# Mutating a minibinder against a Paenibacillus signal peptidase

The target, an endoplasmic reticulum-type signal peptidase from Paenibacillus, or possibly one domain of it: MLASKGYVDIPSHGVSMFPLIRTGNICRFEPFSAERLQAGDILLYLSDKGVLVGHRYCRQTRENGRTLFICKGDSQDYDDPPLTSEQLLGRLVSIRKGRVELRADGLLLAGWGKIIIRLPLLSTGIHWYLRAARKLRGMKAVT

The starting design, an 86-residue minibinder: DREERLARHLIVYAILRQSFDSSDEFAEFVERLIRRRFGLPDRAAFDRELARLGLPPSRRPPDPDGRAAPEAEAARYRVDPDGFRN

Computed backbone of the complex, before any changes:
């Protein structure tokens, strides 16, 4: 019999995981083991500045004999600062969008995860799309 | 600075417990991460550090009025209490 893993349901804010995670989506994170992380998983972590961040895990690296974890937002064209294992608080299992729930192991989310980490120009395209969309809204909102 | 980093982790722990729908098992997972990261040998040591910040102890059930303490400390330590940034 499997033990309960625990969970936290927490709202997201921002655009760095656009289009799949948007402001107001309620994301469920669960405990995990670092050795079972796979590229494309979405991790909840605590940044050095005290901000909870939910970004996509890309790869491990080593620095001075320590294992560090590299994450990035889907709409960012740069990596986050490297993370230690103690900064990783959870792994995404589902996204609730109003009445609809998308599971992280479902075809949509898992497929997107594989595509977005293998095609860095896609993140760049999303980044520039969002800049253009914000500029159009900014021109309207000046009034 | 180790003291400031510990404070930020404890505030986040309290926010996760007090402000969001989280299970006891998840809270225990985060507690164990913090204890390992900062060398706190047991729950009593963890609870003493929470008490130093005026935060609820780890065994106290979440209390809607309990959110005020972690939110006040979040402001002092520049921790964002509103959810996660994506």
């Amino acid at each position: 019999m499997l033990a309960s893993k625990g969970y936290v349901d927490i709202p997201s804010h921002g655009v760095s995981m656009f289009p799949l995670i948007r402001t107001g989506n309620i994301c469920r994170f669960e405990p995990f083991s670092a050795e079972r992380l796979q590229a494309g998983d979405i991790l909840l972590y605590l940044s050095d500045k005290g901000v909870l961040v939910g970004h996509r895990y890309c790869r491990q690296t080593r620095e001075n004999g320590r294992t560090l974890f590299i994450c990035k937002g889907d709409s960012q064209d740069y990596d986050d600062p490297p993370l230690t294992s103690e900064q990783l608080l959870g792994r995404l299992v589902s996204i609730r969008k109003g009445r609809v729930e998308l599971r992280a192991d479902g075809l949509l989310l898992a497929g997107w995860g594989k595509i977005i980490i293998r095609l860095p120009l896609l993140s760049t395209g999303i980044h520039w799309y969002l800049r253009a969309a914000r500029k159009l809204r900014g021109m309207k909102a000046v009034t | 600075d180790r003291e400031e980093r510990l404070a930020r982790h404890l505030i986040v722990y309290a926010i996760l417990r007090q402000s969001f729908d989280s299970s006891d098992e998840f809270a225990e997972f985060v507690e164990r991460l913090i204890r390992r990261r900062f060398g706190l040998p047991d729950r009593a040591a963890f609870d003493r550090e929470l008490a130093r910040l005026g935060l609820p102890p780890s065994r106290r059930p979440p209390d809607p009025d309990g959110r005020a303490a972690p939110e006040a400390e979040a402001a002092r330590y520049r921790v964002d209490p509103d959810g996660f940034r994506n």

The site is built largely from the target's strands, including V8 to S12, L44 and L46, V51 to G54, and L89. Beside them lie the loop from H13 to M17 and the acidic residues D48 and E86. The binder meets this surface with its first two helices, the loop between them and its C-terminal tail.

Nothing here has been tested at the bench: the structures and all effects on binding are a model's predictions. Mutations are always in the binder, and each variant is compared with the working design, the best one up to that point.

1. Is S23L predicted to be an improvement or a regression over the starting design? A large regression. The binder's S23 rests against target Y7 and hydrogen-bonds to its backbone through both main chain and side chain. With leucine, the model finds no reliable way to dock the binder. Leucine is bulkier and has no hydroxyl, so a small polar residue probably suits this close approach.

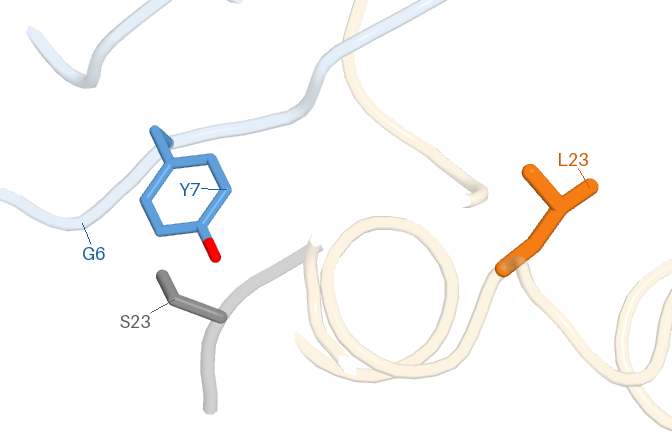
S23L beside target G6 and Y7, overlaid on the earlier pose, with the old side chain gray, the new one orange and target residues blue. Dashes in these pictures mark polar contacts in a single prediction; the text follows the consensus of the predictions, so the two can differ.

2. Is modelled binding worse or better with F29R+P62D? Worse. The binder's F29 lies against target P31, F32 and L89, whereas the arginine only grazes target F32 and L88. Binder position 62 makes no lasting contact with either side chain. The loss of hydrophobic packing is a plausible cause, but the two mutations cannot be separated here.

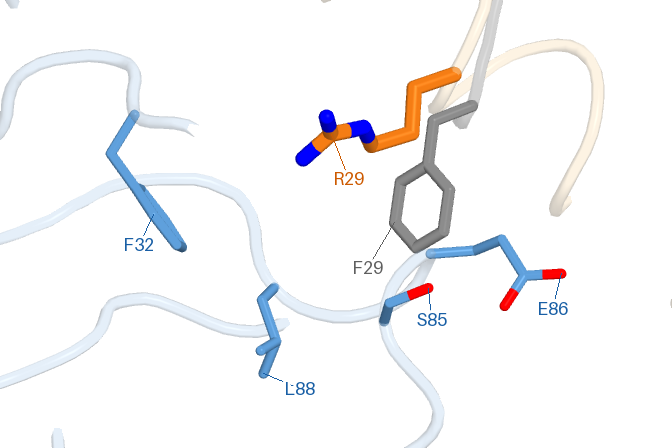
F29R near target F32, S85, E86 and L88, with the old binder overlaid on the new pose.

3. Gain, loss or no change in predicted binding from D82N? No real change. The main chain of binder D82 hydrogen-bonds to target H13, while the asparagine merely brushes target P11. Elsewhere, binder R37 gains a salt bridge to target D48. The negative charge at position 82 seems dispensable, and the starting design remains the working design.

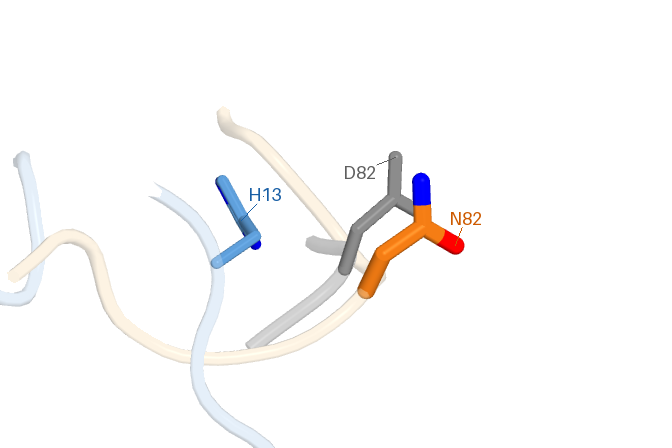
D82N beside target H13.

4. Does L16A hurt the binder's computed binding? Yes, badly. Binder L16, in the first helix, makes only glancing contact with target V8, I10 and L52, yet the alanine variant has no dependable pose. Such light contacts hardly explain the result. The leucine may fill space between hydrophobic groups or support the binder's own fold.

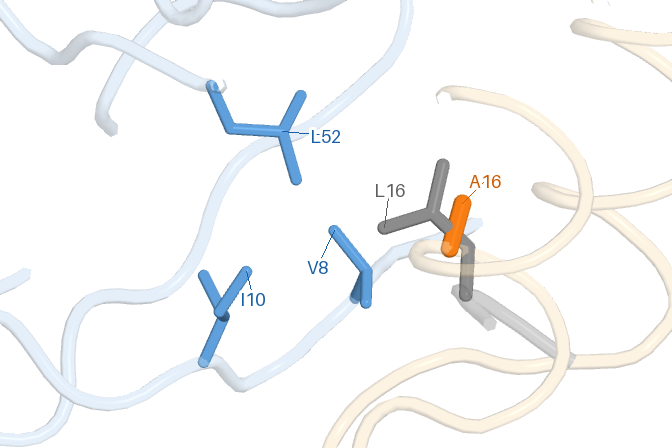
L16A near target V8, I10 and L52, overlaid on the earlier pose.

5. Is L16G+N86L an improvement or a regression in the model? A large regression, again without a trustworthy pose. The binder's terminal N86 hydrogen-bonds to target S12, H13, S16 and M17, and a leucine side chain can offer no such bonds. But glycine trims position 16 even further than alanine does and destabilizes helices, so L16G alone could account for the outcome.

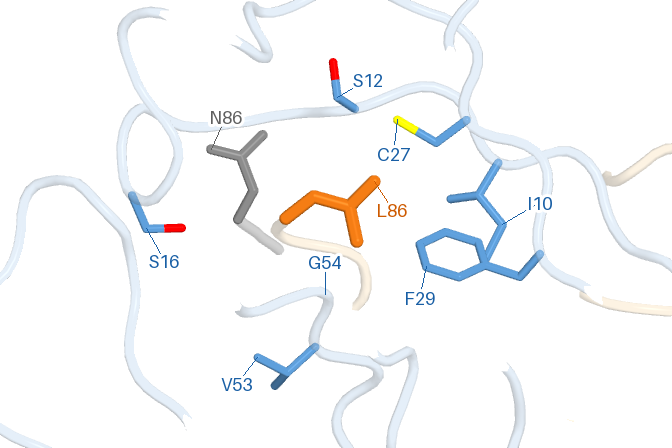
N86L among target I10, S12, S16, C27, F29, V53 and G54.

6. Is binding expected to be worse or better with F26L? Far worse. From the second helix, binder F26 spreads across target G6, Y7, V8, E30 and P31. Leucine keeps only target V8, and the binder docks differently. Since both side chains are hydrophobic, what matters is probably the ring's size and flat shape.

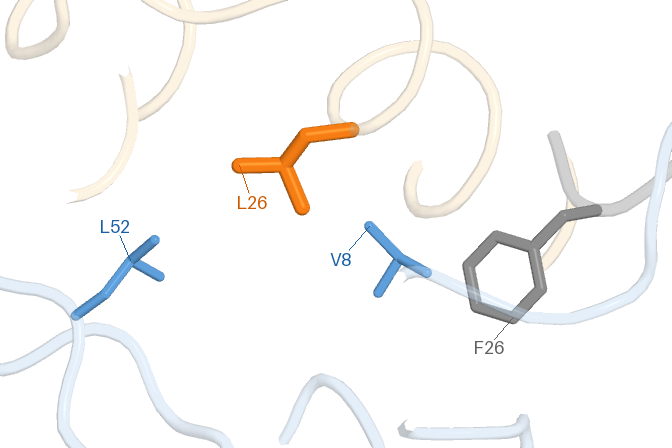
F26L near target V8 and L52, with the old binder overlaid on the new pose.

7. Does the model see a gain, a loss or no change from S22V+N86T? A gain, and this variant becomes the working design. Binder position 22 touches target V8 before and after, but valine gives that hydrophobic neighbor a better chemical match. At the tail, threonine trades asparagine's hydrogen bonds for light contact with target G14, V15 and S16. Binder F26 also reaches target G90. Neither mutation can claim the credit alone.

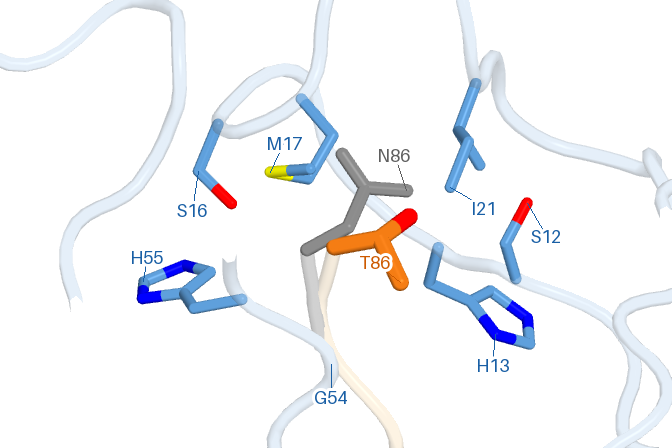
N86T among target S12, H13, S16, M17, I21, G54 and H55.

8. Does F29R+D82S hurt predicted binding? No, it helps, and both mutations are carried forward. The binder's F29 sits against target P31 and F32. Arginine keeps the P31 contact and now hydrogen-bonds to the backbone of target L89, as it does not in variant 2. Binder position 82 goes from no stable contact to brushing target H13. With both the partner mutation and the background changed, the value of F29R appears to depend on context.

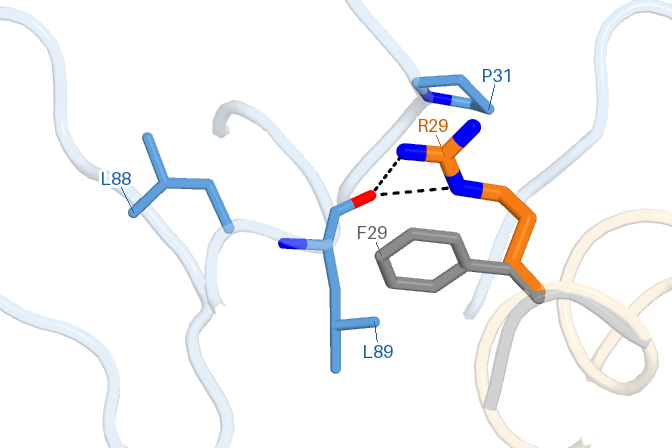
F29R near target P31, L88 and L89, with the old binder overlaid on the new pose.

9. In predicted binding, is R29K+V30K an improvement or a regression? A large regression. Lysine at binder position 29 still touches target P31 but loses the hydrogen bond to the backbone of target L89. Lysine at position 30 lies against that same L89, as valine does, but brings a charge to a hydrophobic contact. Either change could be costly.

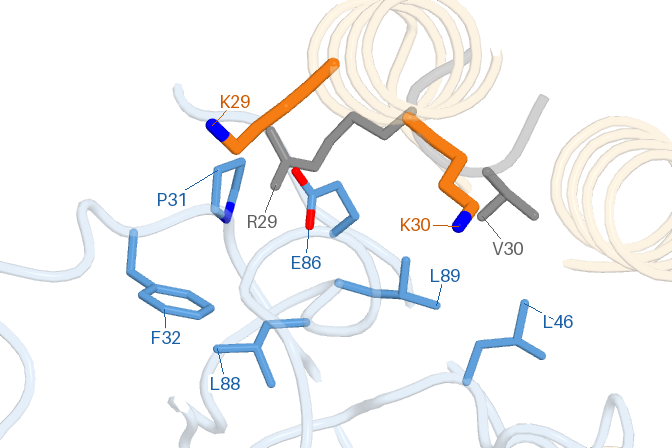
R29K+V30K among target P31, F32, L46, E86, L88 and L89.

10. Is computed binding worse or better with G83E? Neither; it is about the same. Binder G83 grazes target L52, and glutamate grazes target V51 and L52. The neighboring binder F84 loses contact with target I10, S12 and L44, without evident cost. Position 83 seems to have room for a side chain, but the mutation is not kept.

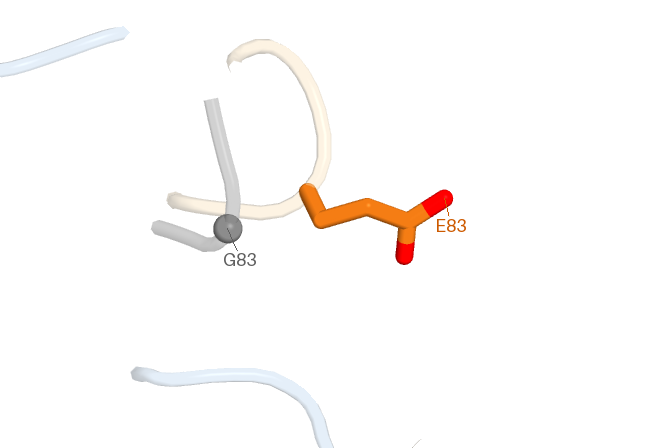
G83E, with no target residue close enough to be drawn.

11. Gain, loss or no change in the prediction from R37A+T86N? Essentially no change. Alanine gives up binder R37's salt bridge to target D48 and its hydrogen bonds to the backbone of target L46 and S47. Binder T86 by now hydrogen-bonds to target S12, H13 and S16, and asparagine extends that network to target G14, V15 and M17. The effects may cancel, or both may be small. The working design stays as it is.

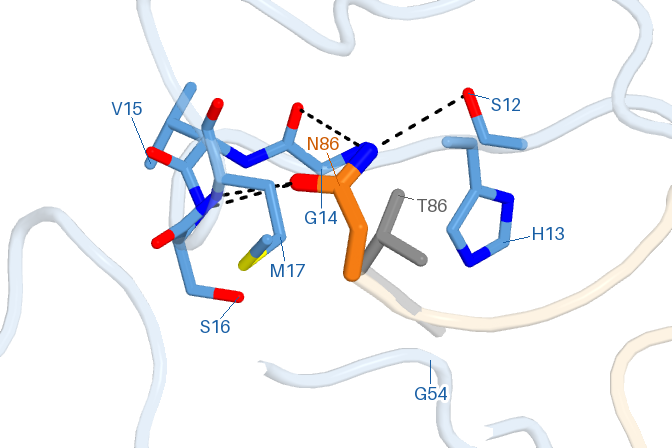
T86N among target S12, H13, G14, V15, S16, M17 and G54.

12. Does F26L+F84T hurt modelled binding? Yes, severely. Binder F84 nestles among target I10, S12, F29, L44, L52, V53 and G54, whereas threonine holds no lasting contact. At binder position 26, a broad footprint shrinks to target L89 alone, and the pose shifts. A small polar residue looks ill suited to F84's mostly hydrophobic pocket, although F26L is very damaging by itself in variant 6.

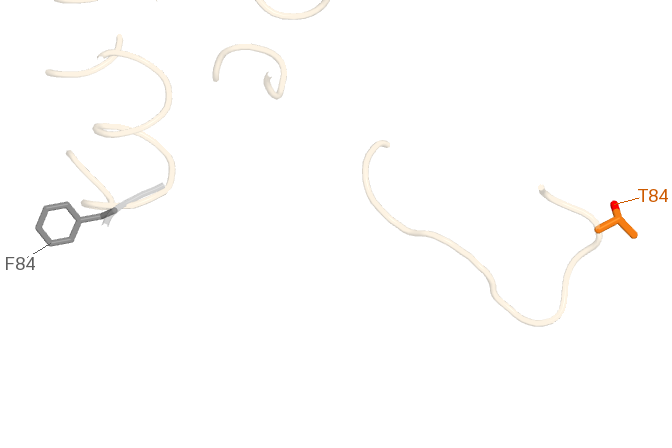
F84T, with the old binder overlaid on the new pose and no target residue close enough to be drawn.

13. Is R8A+H9A computed to be an improvement or a regression? A large regression, with no convincing docked arrangement. In the first helix, binder H9 leans on target L46, K49 and G50, while binder R8 just skims the last two. Alanines probably cannot reach across to this turn. The histidine has more contact to lose, but the pair is only tested together.

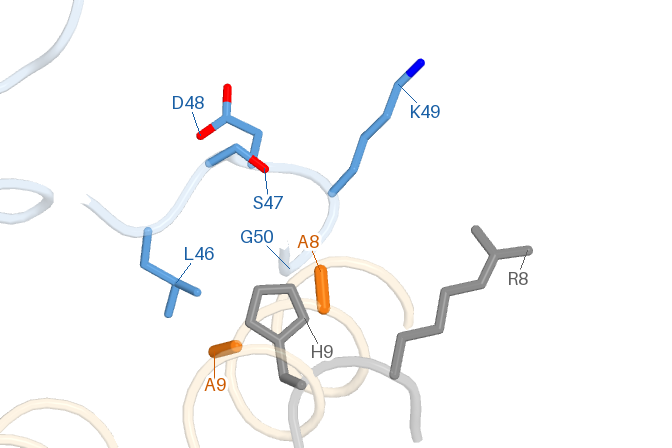
R8A+H9A near target L46, S47, D48, K49 and G50, overlaid on the earlier pose.

14. Is predicted binding worse or better with F20G+F26R? Far worse. Binder F20 covers target V8, I10 and P11, and glycine leaves them. Arginine at position 26 touches target V8 and L89 and hydrogen-bonds to the L89 backbone, but covers much less than the ring does. Binder D21 also loses its hydrogen bonds to target Y7 and D9. Removing both aromatic groups likely unseats the connecting loop.

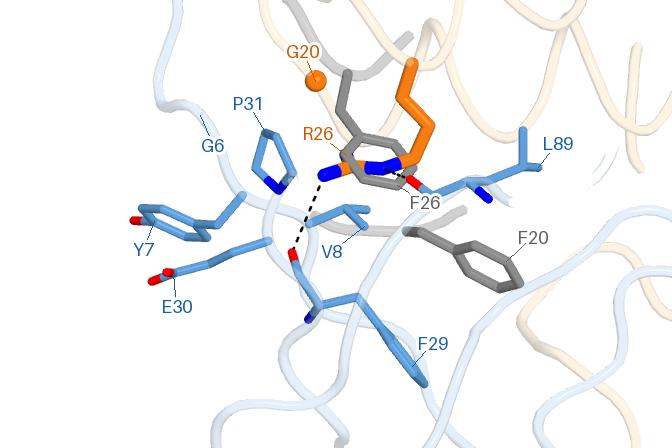
F20G+F26R among target G6, Y7, V8, F29, E30, P31 and L89.

15. Is a gain, a loss or no change expected from P70V? A gain, so V70 joins the working design. Neither proline nor valine at this position in the binder's fourth helix stays in contact with the target. Binder R29 adds a hydrogen bond to the backbone of target L88, but the contacts do not explain how. An indirect effect through the binder's fold is possible.

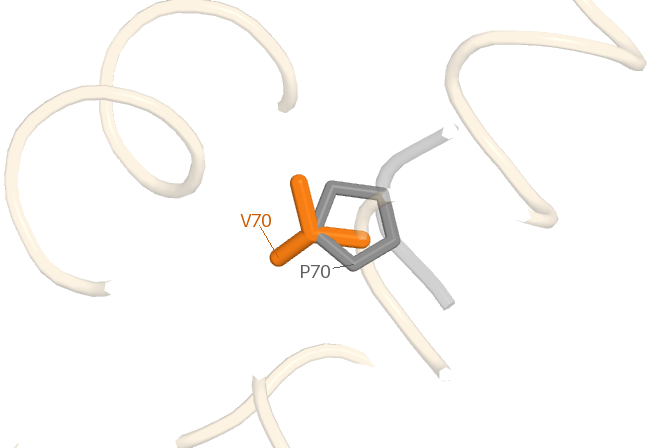
P70V, with no target residue close enough to be drawn.

16. Does R29F+G83A hurt binding in the model? Yes, greatly. Binder R29 touches target P31 and hydrogen-bonds to the backbone of target L88 and L89, while phenylalanine only rests on L89. Binder position 83 trades light contact with target I10, P11 and H13 for light contact with target L52. Because glutamate is tolerated at 83, suspicion falls on the loss of arginine, though this variant does not isolate it.

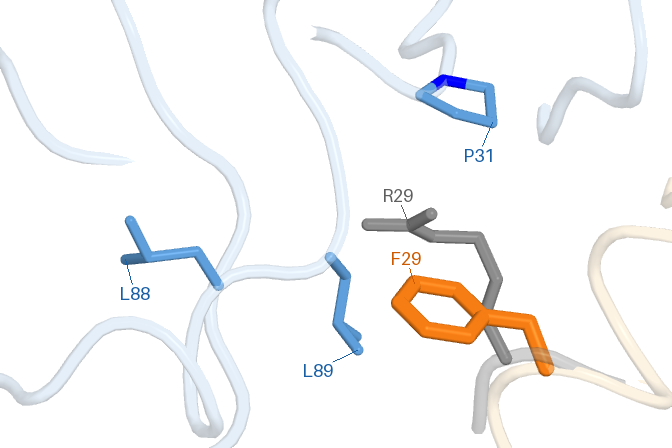
R29F near target P31, L88 and L89.

17. Is V12S+R85N predicted to be an improvement or a regression? Neither; it performs on par and is not adopted. Serine at binder position 12 keeps valine's contact with target L52 and adds a hydrogen bond to the backbone of target G50. Asparagine at position 85 keeps arginine's contact with target V51 and its main-chain pairing with target L52 and G54, and also touches target H13. The existing contacts at both positions survive, which may explain the tie.

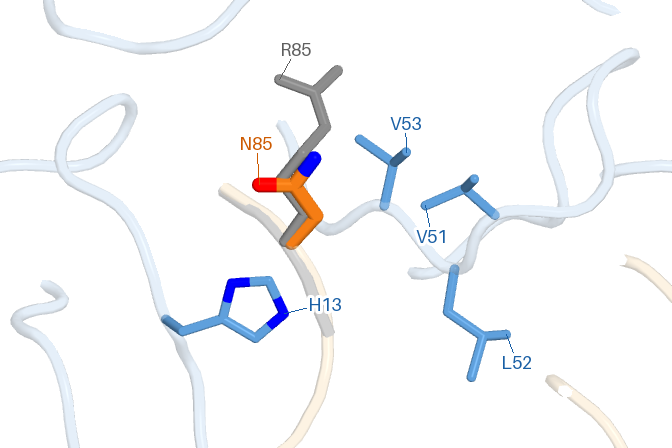
R85N beside target H13, V51, L52 and V53.

18. Is modelled binding worse or better with A72L+R85G? Neither; it is about the same, and the working design stands. Binder position 72 has no persistent target contact before or after. Glycine at position 85 loses the contact with target V51 yet still pairs with the backbone of target L52 and G54. Together with the asparagine variant, this suggests that position 85 contributes mainly through its main chain.

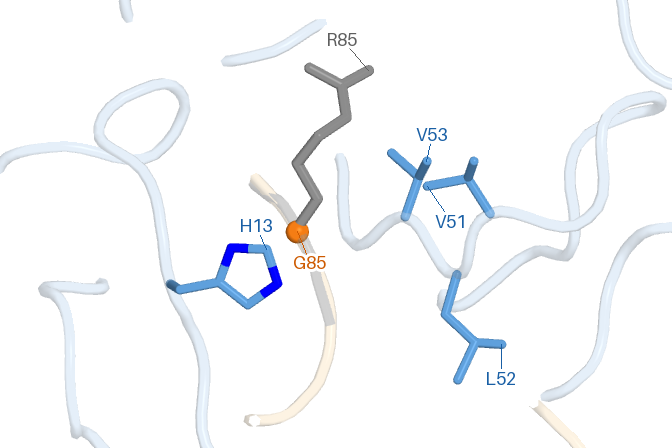
R85G beside target H13, V51, L52 and V53.

The best design overall comes from variant 15 and carries S22V+F29R+P70V+D82S+N86T. It is predicted to bind far better than the starting design, and the model is confident of its interface.

Its sequence: DREERLARHLIVYAILRQSFDVSDEFAERVERLIRRRFGLPDRAAFDRELARLGLPPSRRPPDPDGRAAVEAEAARYRVDPSGFRT

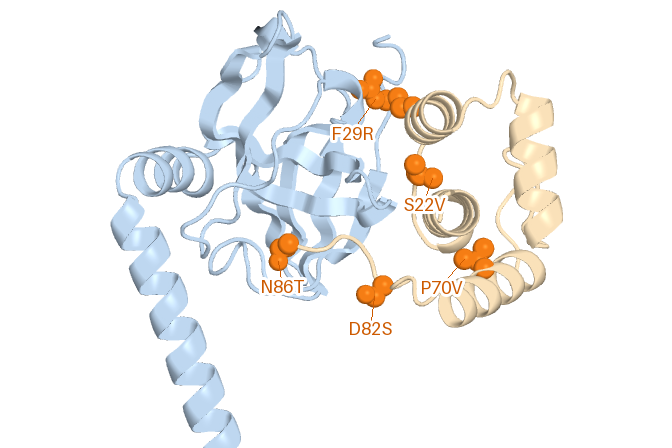
The whole final complex, with the target pale blue, the binder pale orange and the side chains that differ from the start as orange spheres.

So what does this target want from a binder? The predictions favor large hydrophobic groups over its strands. The clearest case is phenylalanine at binder position 26, spanning target V8, P31, L44 and L89. Binder F20 and F84 also appear to carry the interface, though they are only mutated alongside F26. The predictions also favor keeping leucine at binder position 16, valine at 30, and the R8 and H9 pair beside the target's turn at K49 and G50.

Around that core, they favor hydrogen bonds to the target's backbone: a small serine at binder position 23 against target Y7, arginine at 29 when it can reach target L88 and L89, and a tail that pairs with target L52 and G54. Threonine or asparagine at binder position 86 suits the target loop from H13 to M17. Binder V22 and S82 each arrive as part of a favorable pair, and V70 helps without touching the target. Binder positions 12, 83 and 85 look comparatively tolerant.

The changes to avoid, on these predictions, are shrinking binder L16, replacing the aromatic rings at 20, 26 and 84, putting a bulky hydrophobic residue at 23, stripping 8 and 9 to alanine, and placing lysines together at 29 and 30.